Scientist: The target is a methyltransferase family protein from Cytophagales, and the binder is a 69-residue minibinder.
Target sequence: MSDYNQAYHNEIEANARRSAETVIGFLMRLFHPQSVIDVGCGRGTWLAEWQRQGITDFLGIDGGGQDPTRLLIPPDRFLEYNLNQPFPASKRYDLVTCLEVVEHLKPSSADTIVQTLTGLSDVIVFSAAVPRQGGFQHINEQWPAYWAEKFEAAGYVFTDGIRWQLMPHEEVAWWYRQNLFLVIKKELYEAQYGFLPRFSPDYYVMHKLVYKTYTSWSYRLYFTIEQFIYNHFHSLYHAIYPTIKKILAKS
Starting binder sequence: MREFTEEEKIIGISLYLLLQIAAKMGITSFEELEKVVGLSEEEAEGLRSIENPEEYVEYAKENYPELQL

Modelled complex:
């Protein structure tokens, strides 16, 4: 049992590390940040890569349950916090990341997390699971237009384009290549980043696995069952996840 | 055993998992199982249209024994 759980965690960590290496390389070249905060950082896989690429002023925030001995960043750079609540920022950062986190928060907390992110930086790297993406405890999957409207109401421009830069990078997990956006305070966007295309809500981008849930009853059935197992048998799901992932990757 | 297409493999895995869910939860009716798991009408109709569901379950049990809950 522990071997299955360890193999699952090792695979997830390796996938996240490979994604982070490439994505952070792009972000370093584009923004040259001196300080970074990761909202929903988990064990700190992304922050460890920021640190490896030279960032020393960083903080990670996560909703809890992290074993301090398994953190990938120094414990004094990690803060446990319930992200359904407003975060009282003590300073602003050059860049904030929030990657595949907001779908785990209550729908009623959507405005709160946007206020937290905009309170932390003029530059927000944002990624959120779309409807039928599936995953552990996804309680607020939304198309990007939902989030774009909220950030734009807060005075930020929801830009696109980095997803297309990431598409040929197979080492980057498909959900990042599908879902990653750069959200930039309007004044900064107009002054320095106006070359980034604005997001268009008229177009939907889907990985083939998501697309199949809309076009095939059998793939949708499988994802319905997977979600049920997550919610009722989640420890067993983690034991069998590597096999399911392999099966789905072949399709 | 015949070769299964990718879609047929997914159906077999789904059926195998559903039967195990039913066993663990003491559910003896497909109608109840469909409601408890939350299958849409299309999904439930798709399952009921399977001509030889036992063949799919047997395939999944032989080829994916690690999916035992």
């Amino acid at each position: 049992m522990s071997d299955y759980n360890q193999a699952y965690h090792n695979e997830i960590e390796a996938n996240a590390r490979r994604s982070a290496e490439t994505v952070i390389g792009f972000l370093m070249r584009l923004f040259h940040p001196q300080s970074v905060i990761d909202v929903g950082c988990g064990r700190g896989t992304w922050l460890a890569e920021w640190q490896r690429q030279g960032i020393t002023d960083f903080l990670g925030i996560d909703g809890g349950g992290q074993d301090p001995t398994r953190l990938l960043i120094p414990p004094d750079r990690f803060l446990e916090y319930n992200l359904n609540q407003p975060f009282p920022a003590s300073k602003r950062y050059d860049l904030v990341t929030c990657l595949e986190v907001v779908e785990h928060l209550k729908p009623s907390s959507a405005d709160t997390i946007v206020q937290t992110l905009t309170g932390l930086s003029d530059v927000i790297v944002f990624s959120a699971a779309v409807p039928r993406q599936g995953g552990f405890q996804h309680i607020n999957e939304q198309w990007p237009a939902y989030w774009a409207e909220k950030f734009e109401a807060a005075g930020y421009v929801f830009t696109d384009g980095i997803r297309w830069q990431l598409m040929p990078h197979e080492e980057v997990a498909w959900w990042y290549r599908q879902n990653l956006f750069l959200v930039i305070k309007k004044e900064l966007y107009e002054a320095q980043y106006g070359f980034l295309p604005r997001f268009s809500p008229d177009y939907y981008v889907m990985h083939k696995l998501v697309y199949k849930t809309y076009t095939s009853w059998s793939y949708r059935l499988y994802f319905t069952i997977e979600q049920f197992i997550y919610n009722h048998f989640h420890s067993l799901y983690h034991a069998i996840y590597p096999t399911i992932k392999k099966i789905l990757a072949k399709s | 055993m015949r070769e299964f297409t990718e879609e047929e493999k997914i159906i077999g895995i789904s059926l195998y998992l559903l039967l195990q869910i039913a066993a663990k939860m003491g559910i003896t009716s497909f109608e109840e199982l469909e409601k408890v798991v939350g299958l849409s009408e299309e999904e439930a109709e798709g399952l009921r249209s399977i001509e030889n569901p036992e063949e799919y379950v047997e395939y999944a049990k032989e080829n994916y024994p690690e999916l035992q809950l």
All structures and outcomes here are computed by a structure prediction model, and no experiment has tested them. The first candidate carries E7K, I21Q, L39K and Y64I. How does it do against the baseline?

Colleague: It ranks far worse, so the baseline stays. On helix 1, E7 hydrogen-bonds the target's S218, and I21 sits among the target's F228, I229 and F233. L39, in a loop, meets L221 and T224, while Y64, near the C-terminus, meets I247. The model settles on no reliable pose for the variant, so its new contacts can't be read. Polar Q21 probably suits that greasy pocket poorly, but four substitutions came together and none can be singled out.

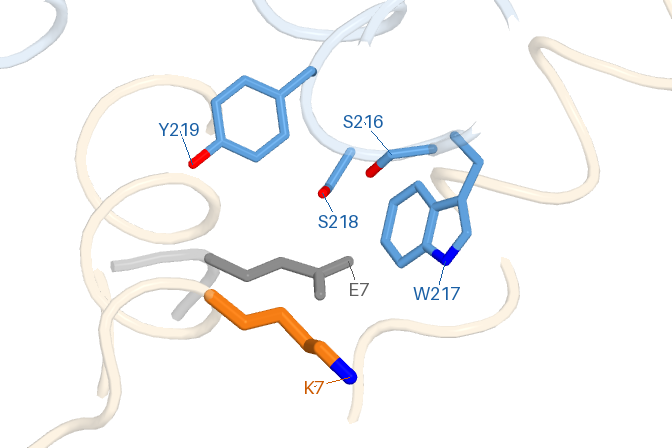
E7K on the binder, with the variant laid onto the earlier design's pose, near target residues S216, W217, S218 and Y219; old side chain gray, new one orange, target blue. In every panel, a dashed line is a polar contact in that particular model; some don't hold up in repeat predictions, and the text doesn't count them.

Scientist: Next, I10L on helix 1 with L47Q on helix 3?

Colleague: No real change in predicted affinity; the baseline stays. I10 lies against the target's Y219 and Y222, and L10 keeps both and adds L248. L47 rests on W217 and L221, where Q47 makes only marginal contact. The small gain and the small loss may offset each other.

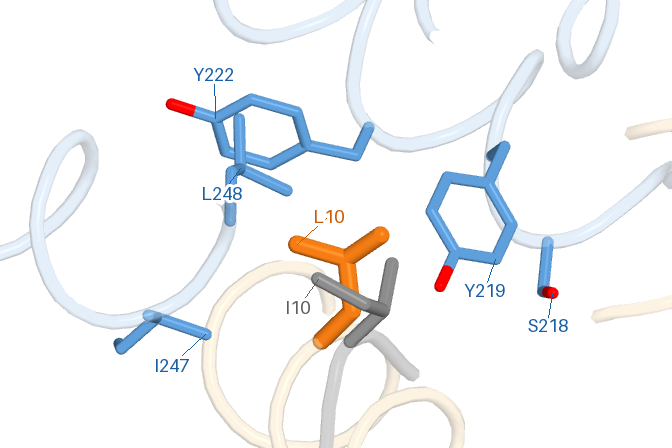
I10L on the binder, with target residues S218, Y219, Y222, I247 and L248.

Scientist: And I10K with L47F?

Colleague: Again about level, and not carried forward. K10 keeps the target's Y219 but trades Y222 for I247, perhaps through the greasy part of its long chain. F47 has only slight contact with W217 and L221. Elsewhere, binder Y64 loses I247 and L67 loses I244. The contacts don't explain why those losses cost nothing.

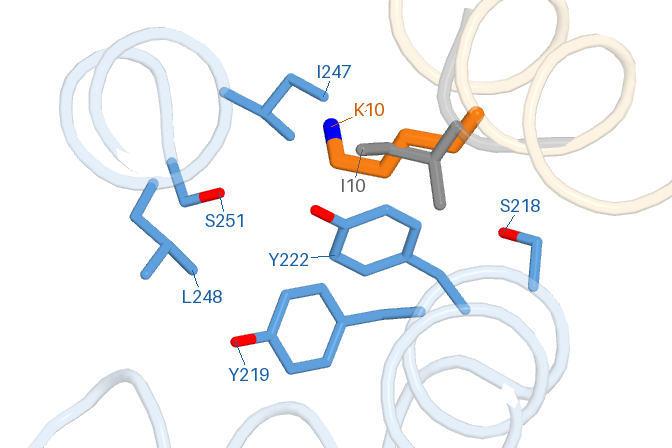
I10K on the binder, with target residues S218, Y219, Y222, I247, L248 and S251.

Scientist: What about M25I, E42K, E66Q and L69Y together?

Colleague: The calculation scores it much the same as the baseline, which stays. On helix 1, M25 touches the target's F228 and F233; I25 keeps only a weak contact with F233. On helix 3, K42 still covers W217 but loses E42's salt bridge with R220, as expected when both charges are positive. In the C-terminal loop, Q66 keeps the hydrogen bond to T243, and Y69 adds F233 to L69's contact with L236. Gains and losses are mixed, and so is the result.

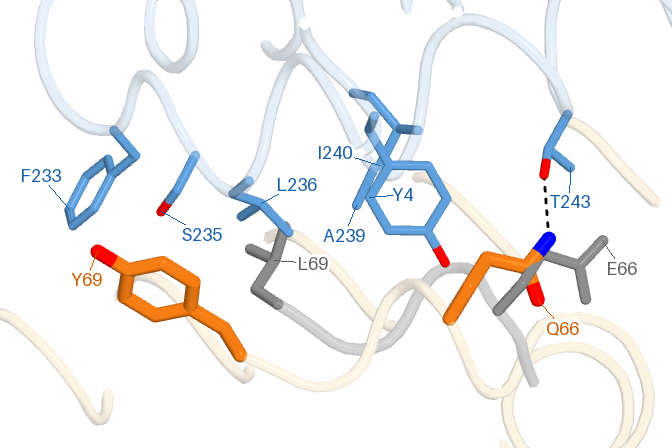
L69Y and E66Q on the binder, with target residues Y4, F233, S235, L236, A239, I240 and T243.

Scientist: Now E6N, E7T, S14L and L47F, all on the helices?

Colleague: Computed binding goes down, and the baseline stays. L14 does gain contacts, adding the target's Y222 and I225 to S14's L221. But N6 gives up S251 for a faint contact with K250, T7 loses the hydrogen bond to S218, and F47 keeps L221 but not W217. Binder I10, I11 and L17 each lose a contact too. Shorter T7 probably can't reach S218, though the drop belongs to the whole set.

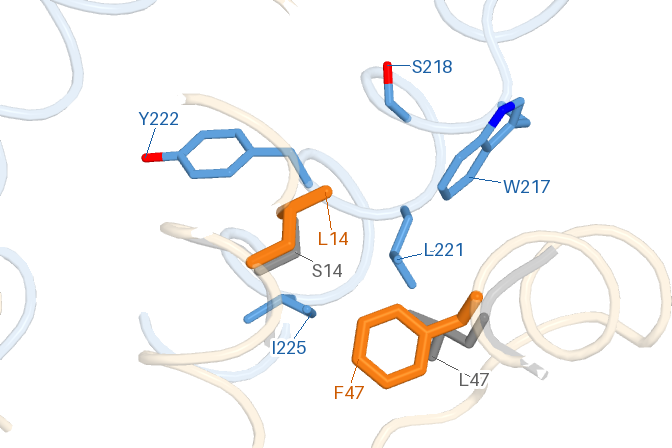
S14L and L47F on the binder, with target residues W217, S218, L221, Y222 and I225.

Scientist: E6I near the start of helix 1, with V36I on helix 2?

Colleague: This pair is favored by the calculation and becomes the new baseline. E6 sits against the target's S251, whereas I6 sits against K250. I36 stays on F228, as V36 does, with slightly more greasy bulk. E7 also gains a hydrogen bond to S216, while E42 loses its salt bridge with R220. Better greasy contact may help, but the two substitutions aren't separated.

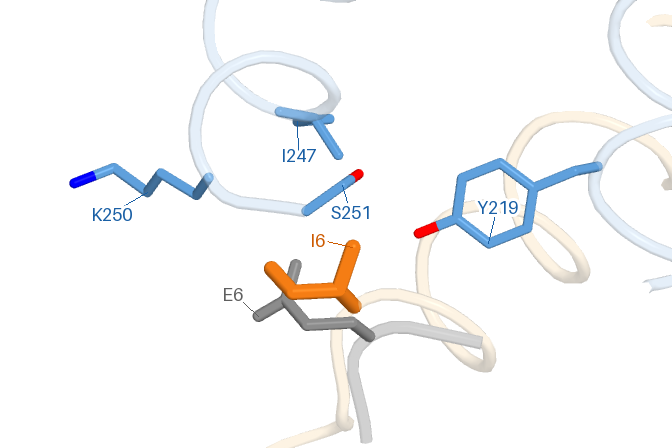
E6I on the binder, with target residues Y219, I247, K250 and S251.

Scientist: From that baseline, L17A and L18V in the middle of helix 1?

Colleague: Predicted affinity is far lower; the baseline stays. L17 fills a space among the target's I225, I229 and I240, and L18 also meets I225. A17 and V18 leave only weak contacts there. The likely reason is size: both side chains are smaller, so less greasy surface is covered.

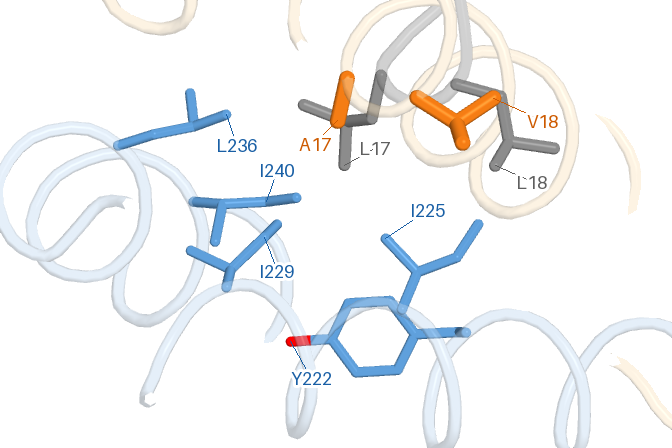
L17A and L18V on the binder, with target residues Y222, I225, I229, L236 and I240.

Scientist: K9E on helix 1, with G46Y on helix 3?

Colleague: It ranks better, and both substitutions are carried forward. K9 has no steady partner on the target; E9 forms a salt bridge with K250, a natural pairing of opposite charges. G46 has just a slight contact with W217, while Y46 covers W217, S218 and L221. Either could plausibly help, but they are only seen together.

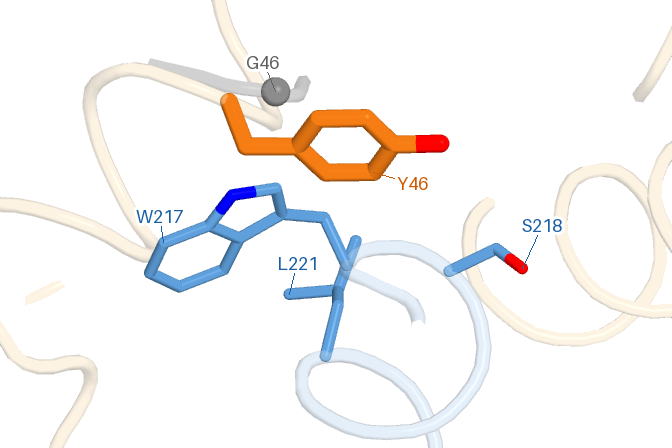
G46Y on the binder, with target residues W217, S218 and L221.

Scientist: L18M on helix 1, with L39P in the loop after helix 2?

Colleague: Strongly disfavored, so the baseline stays. L18 meets the target's I225, and L39 meets L221 and T224. The variant has no pose the model trusts, so the new contacts are unknown. Proline is rigid and may disturb the loop, but the pair can't be split.

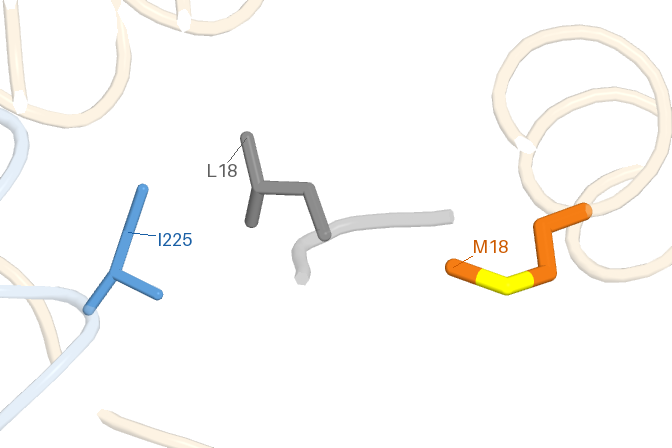
L18M on the binder, with the variant laid onto the earlier design's pose, near target residue I225.

Scientist: Q20S, I21L, F30L and Q68E?

Colleague: Computed binding goes up, and this is the new baseline. On helix 1, I21 touches the target's F228 and I229, and L21 keeps both and adds F233. Positions 20 and 30 have no steady target contact before or after, and E68 loses only a faint one with I240. Binder L17 regains I225, and L69 regains L236. L21's wider greasy contact is the clearest candidate reason, though not an isolated one.

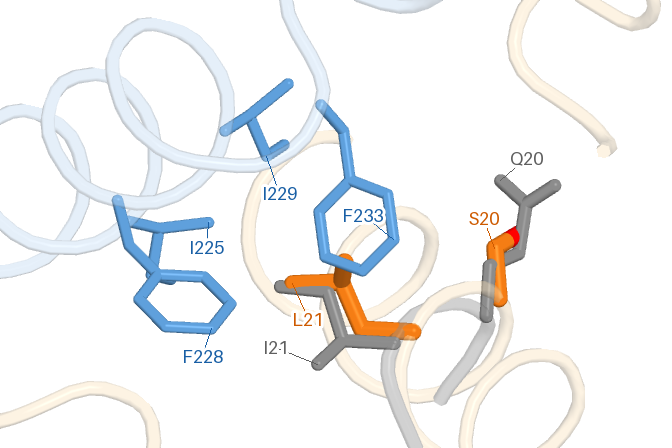
I21L and Q20S on the binder, with target residues I225, F228, I229 and F233.

Scientist: E7S, E9D, L17A and E42Q on that baseline?

Colleague: Much worse by prediction; nothing is carried forward. S7 loses the hydrogen bonds to the target's S216 and S218, D9 loses the salt bridge with K250, and A17 keeps only a faint contact with I229. Q42 still covers W217. The first three side chains are shorter, which probably costs them their reach. L17A has now appeared in two steep drops, each time with company.

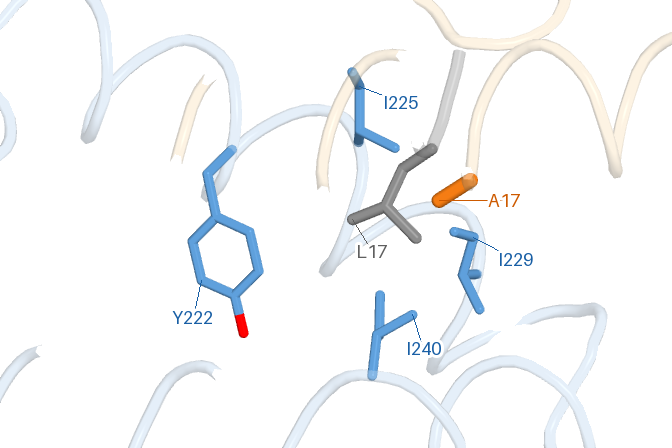
L17A on the binder, with target residues Y222, I225, I229 and I240.

Scientist: V37Y on helix 2, with Y46H on helix 3?

Colleague: The pair ranks worse, and the baseline stays. V37 touches the target's I225 and F228; Y37 keeps only F228. H46 holds W217 but loses S218 and L221. Tyrosine may be too bulky at 37, and histidine covers less than tyrosine at 46.

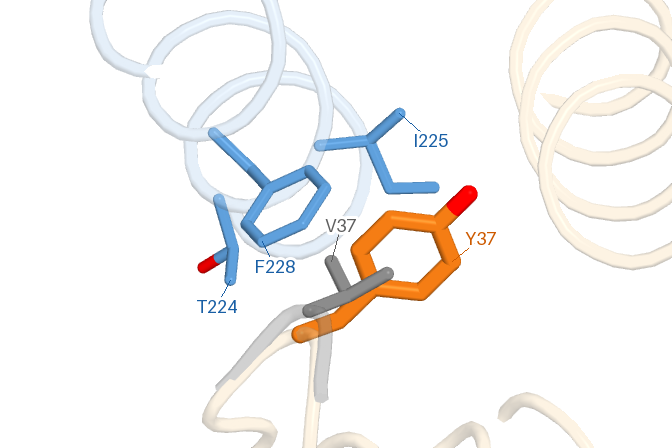
V37Y on the binder, with target residues T224, I225 and F228.

Scientist: L15Q, I36V, E43Q and Y46G?

Colleague: Disfavored, with the baseline unchanged. Position 15 has no steady target contact either way, and V36 still meets F228. On helix 3, Q43 keeps a hydrogen bond to the target's T224 and makes one to the backbone of R220, but being uncharged it loses E43's salt bridge with R220. G46 has no side chain to cover S218 and L221. Those two losses are the likeliest causes.

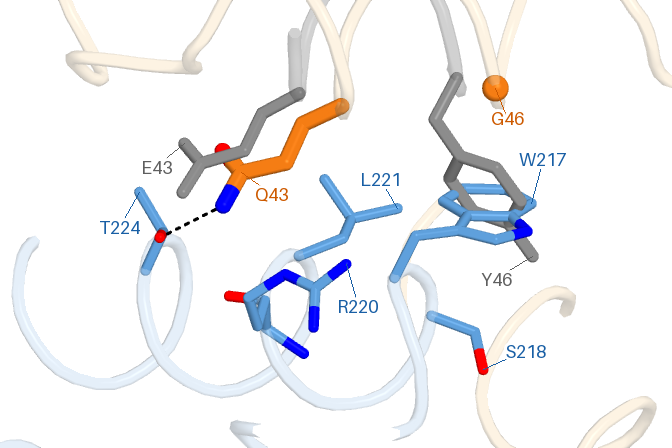
E43Q and Y46G on the binder, with target residues W217, S218, R220, L221 and T224.

Scientist: I6D, G38Q, I50V and Y64T?

Colleague: Predicted affinity is lower; the baseline stays. D6 still sits against the target's K250, and Q38 changes nothing at T224. V50 drops a faint contact with L221. Y64 touches T243 and I247 and hydrogen-bonds K250, whereas T64 keeps only T243. The smaller side chain at 64 is a plausible cause, not a proven one.

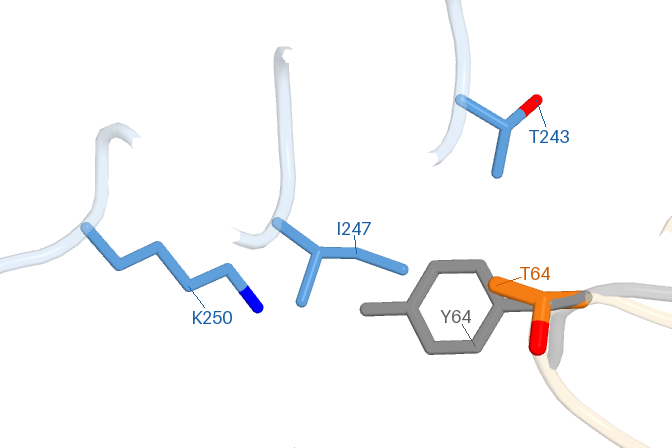
Y64T on the binder, with target residues T243, I247 and K250.

Scientist: E7Q on helix 1, with I36M on helix 2?

Colleague: Roughly a tie, so the baseline stays. Q7 has only slight contact with the target's S216 and S218, without E7's hydrogen bonds. M36 still meets F228, and I6 gains I247. The contacts don't show clearly why the lost hydrogen bonds cost so little.

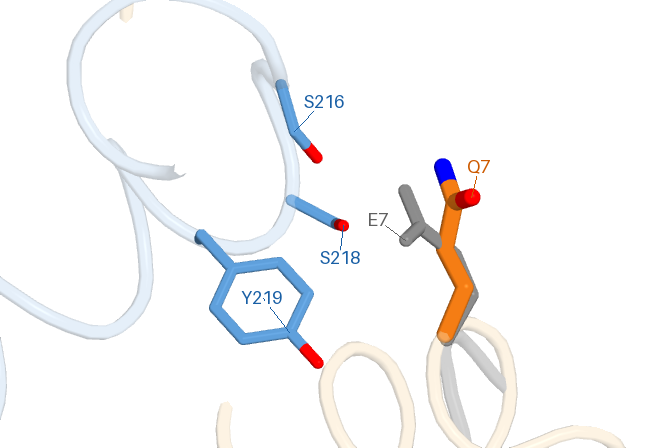
E7Q on the binder, with target residues S216, S218 and Y219.

Scientist: Which design is the overall best?

Colleague: The one with E6I, K9E, Q20S, I21L, F30L, V36I, G46Y and Q68E. It ranks far better than the start, with a confidently predicted interface.
Final binder sequence: MREFTIEEEIIGISLYLLLSLAAKMGITSLEELEKIVGLSEEEAEYLRSIENPEEYVEYAKENYPELEL

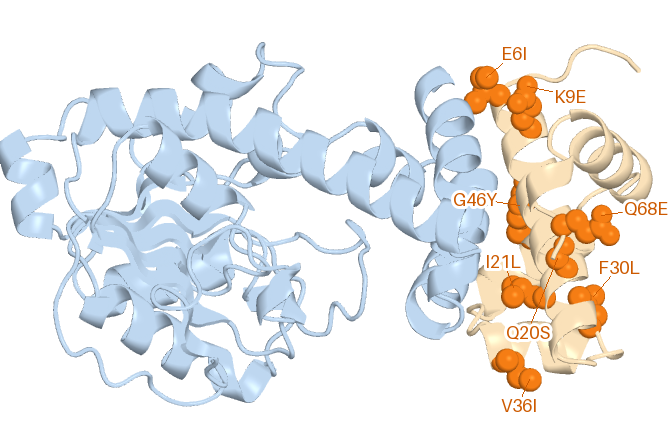
The whole final complex, with the target pale blue, the binder pale orange, and the side chains that differ from the start as orange spheres.

Scientist: So what does this target want from a binder?

Colleague: The predictions favor a greasy stripe along helix 1. Keep leucine at 17 and 18 and a greasy residue at 21, facing the target's I225, I229, F228 and F233; smaller side chains at 17 and 18, or a polar one at 21, appear only in sets that fall far behind. Position 36 needs something greasy against F228, and valine, isoleucine and methionine all make that contact.

Around the stripe, they favor tyrosine at 46 over W217, S218 and L221, and tyrosine at 64 near I247 and K250. Acids suit the target's positive charges: E9 with K250, E43 with R220. At 6, isoleucine sits in a favored pair, while asparagine and aspartate sit in disfavored sets.

Some positions look forgiving: 10 accepts leucine or lysine in level pairs, and glutamine at 7 also breaks even. Avoid shrinking the greasy core, and be wary of lysine or proline at 39. Most of these substitutions were tried in groups, so each lesson is a lead, not a proof.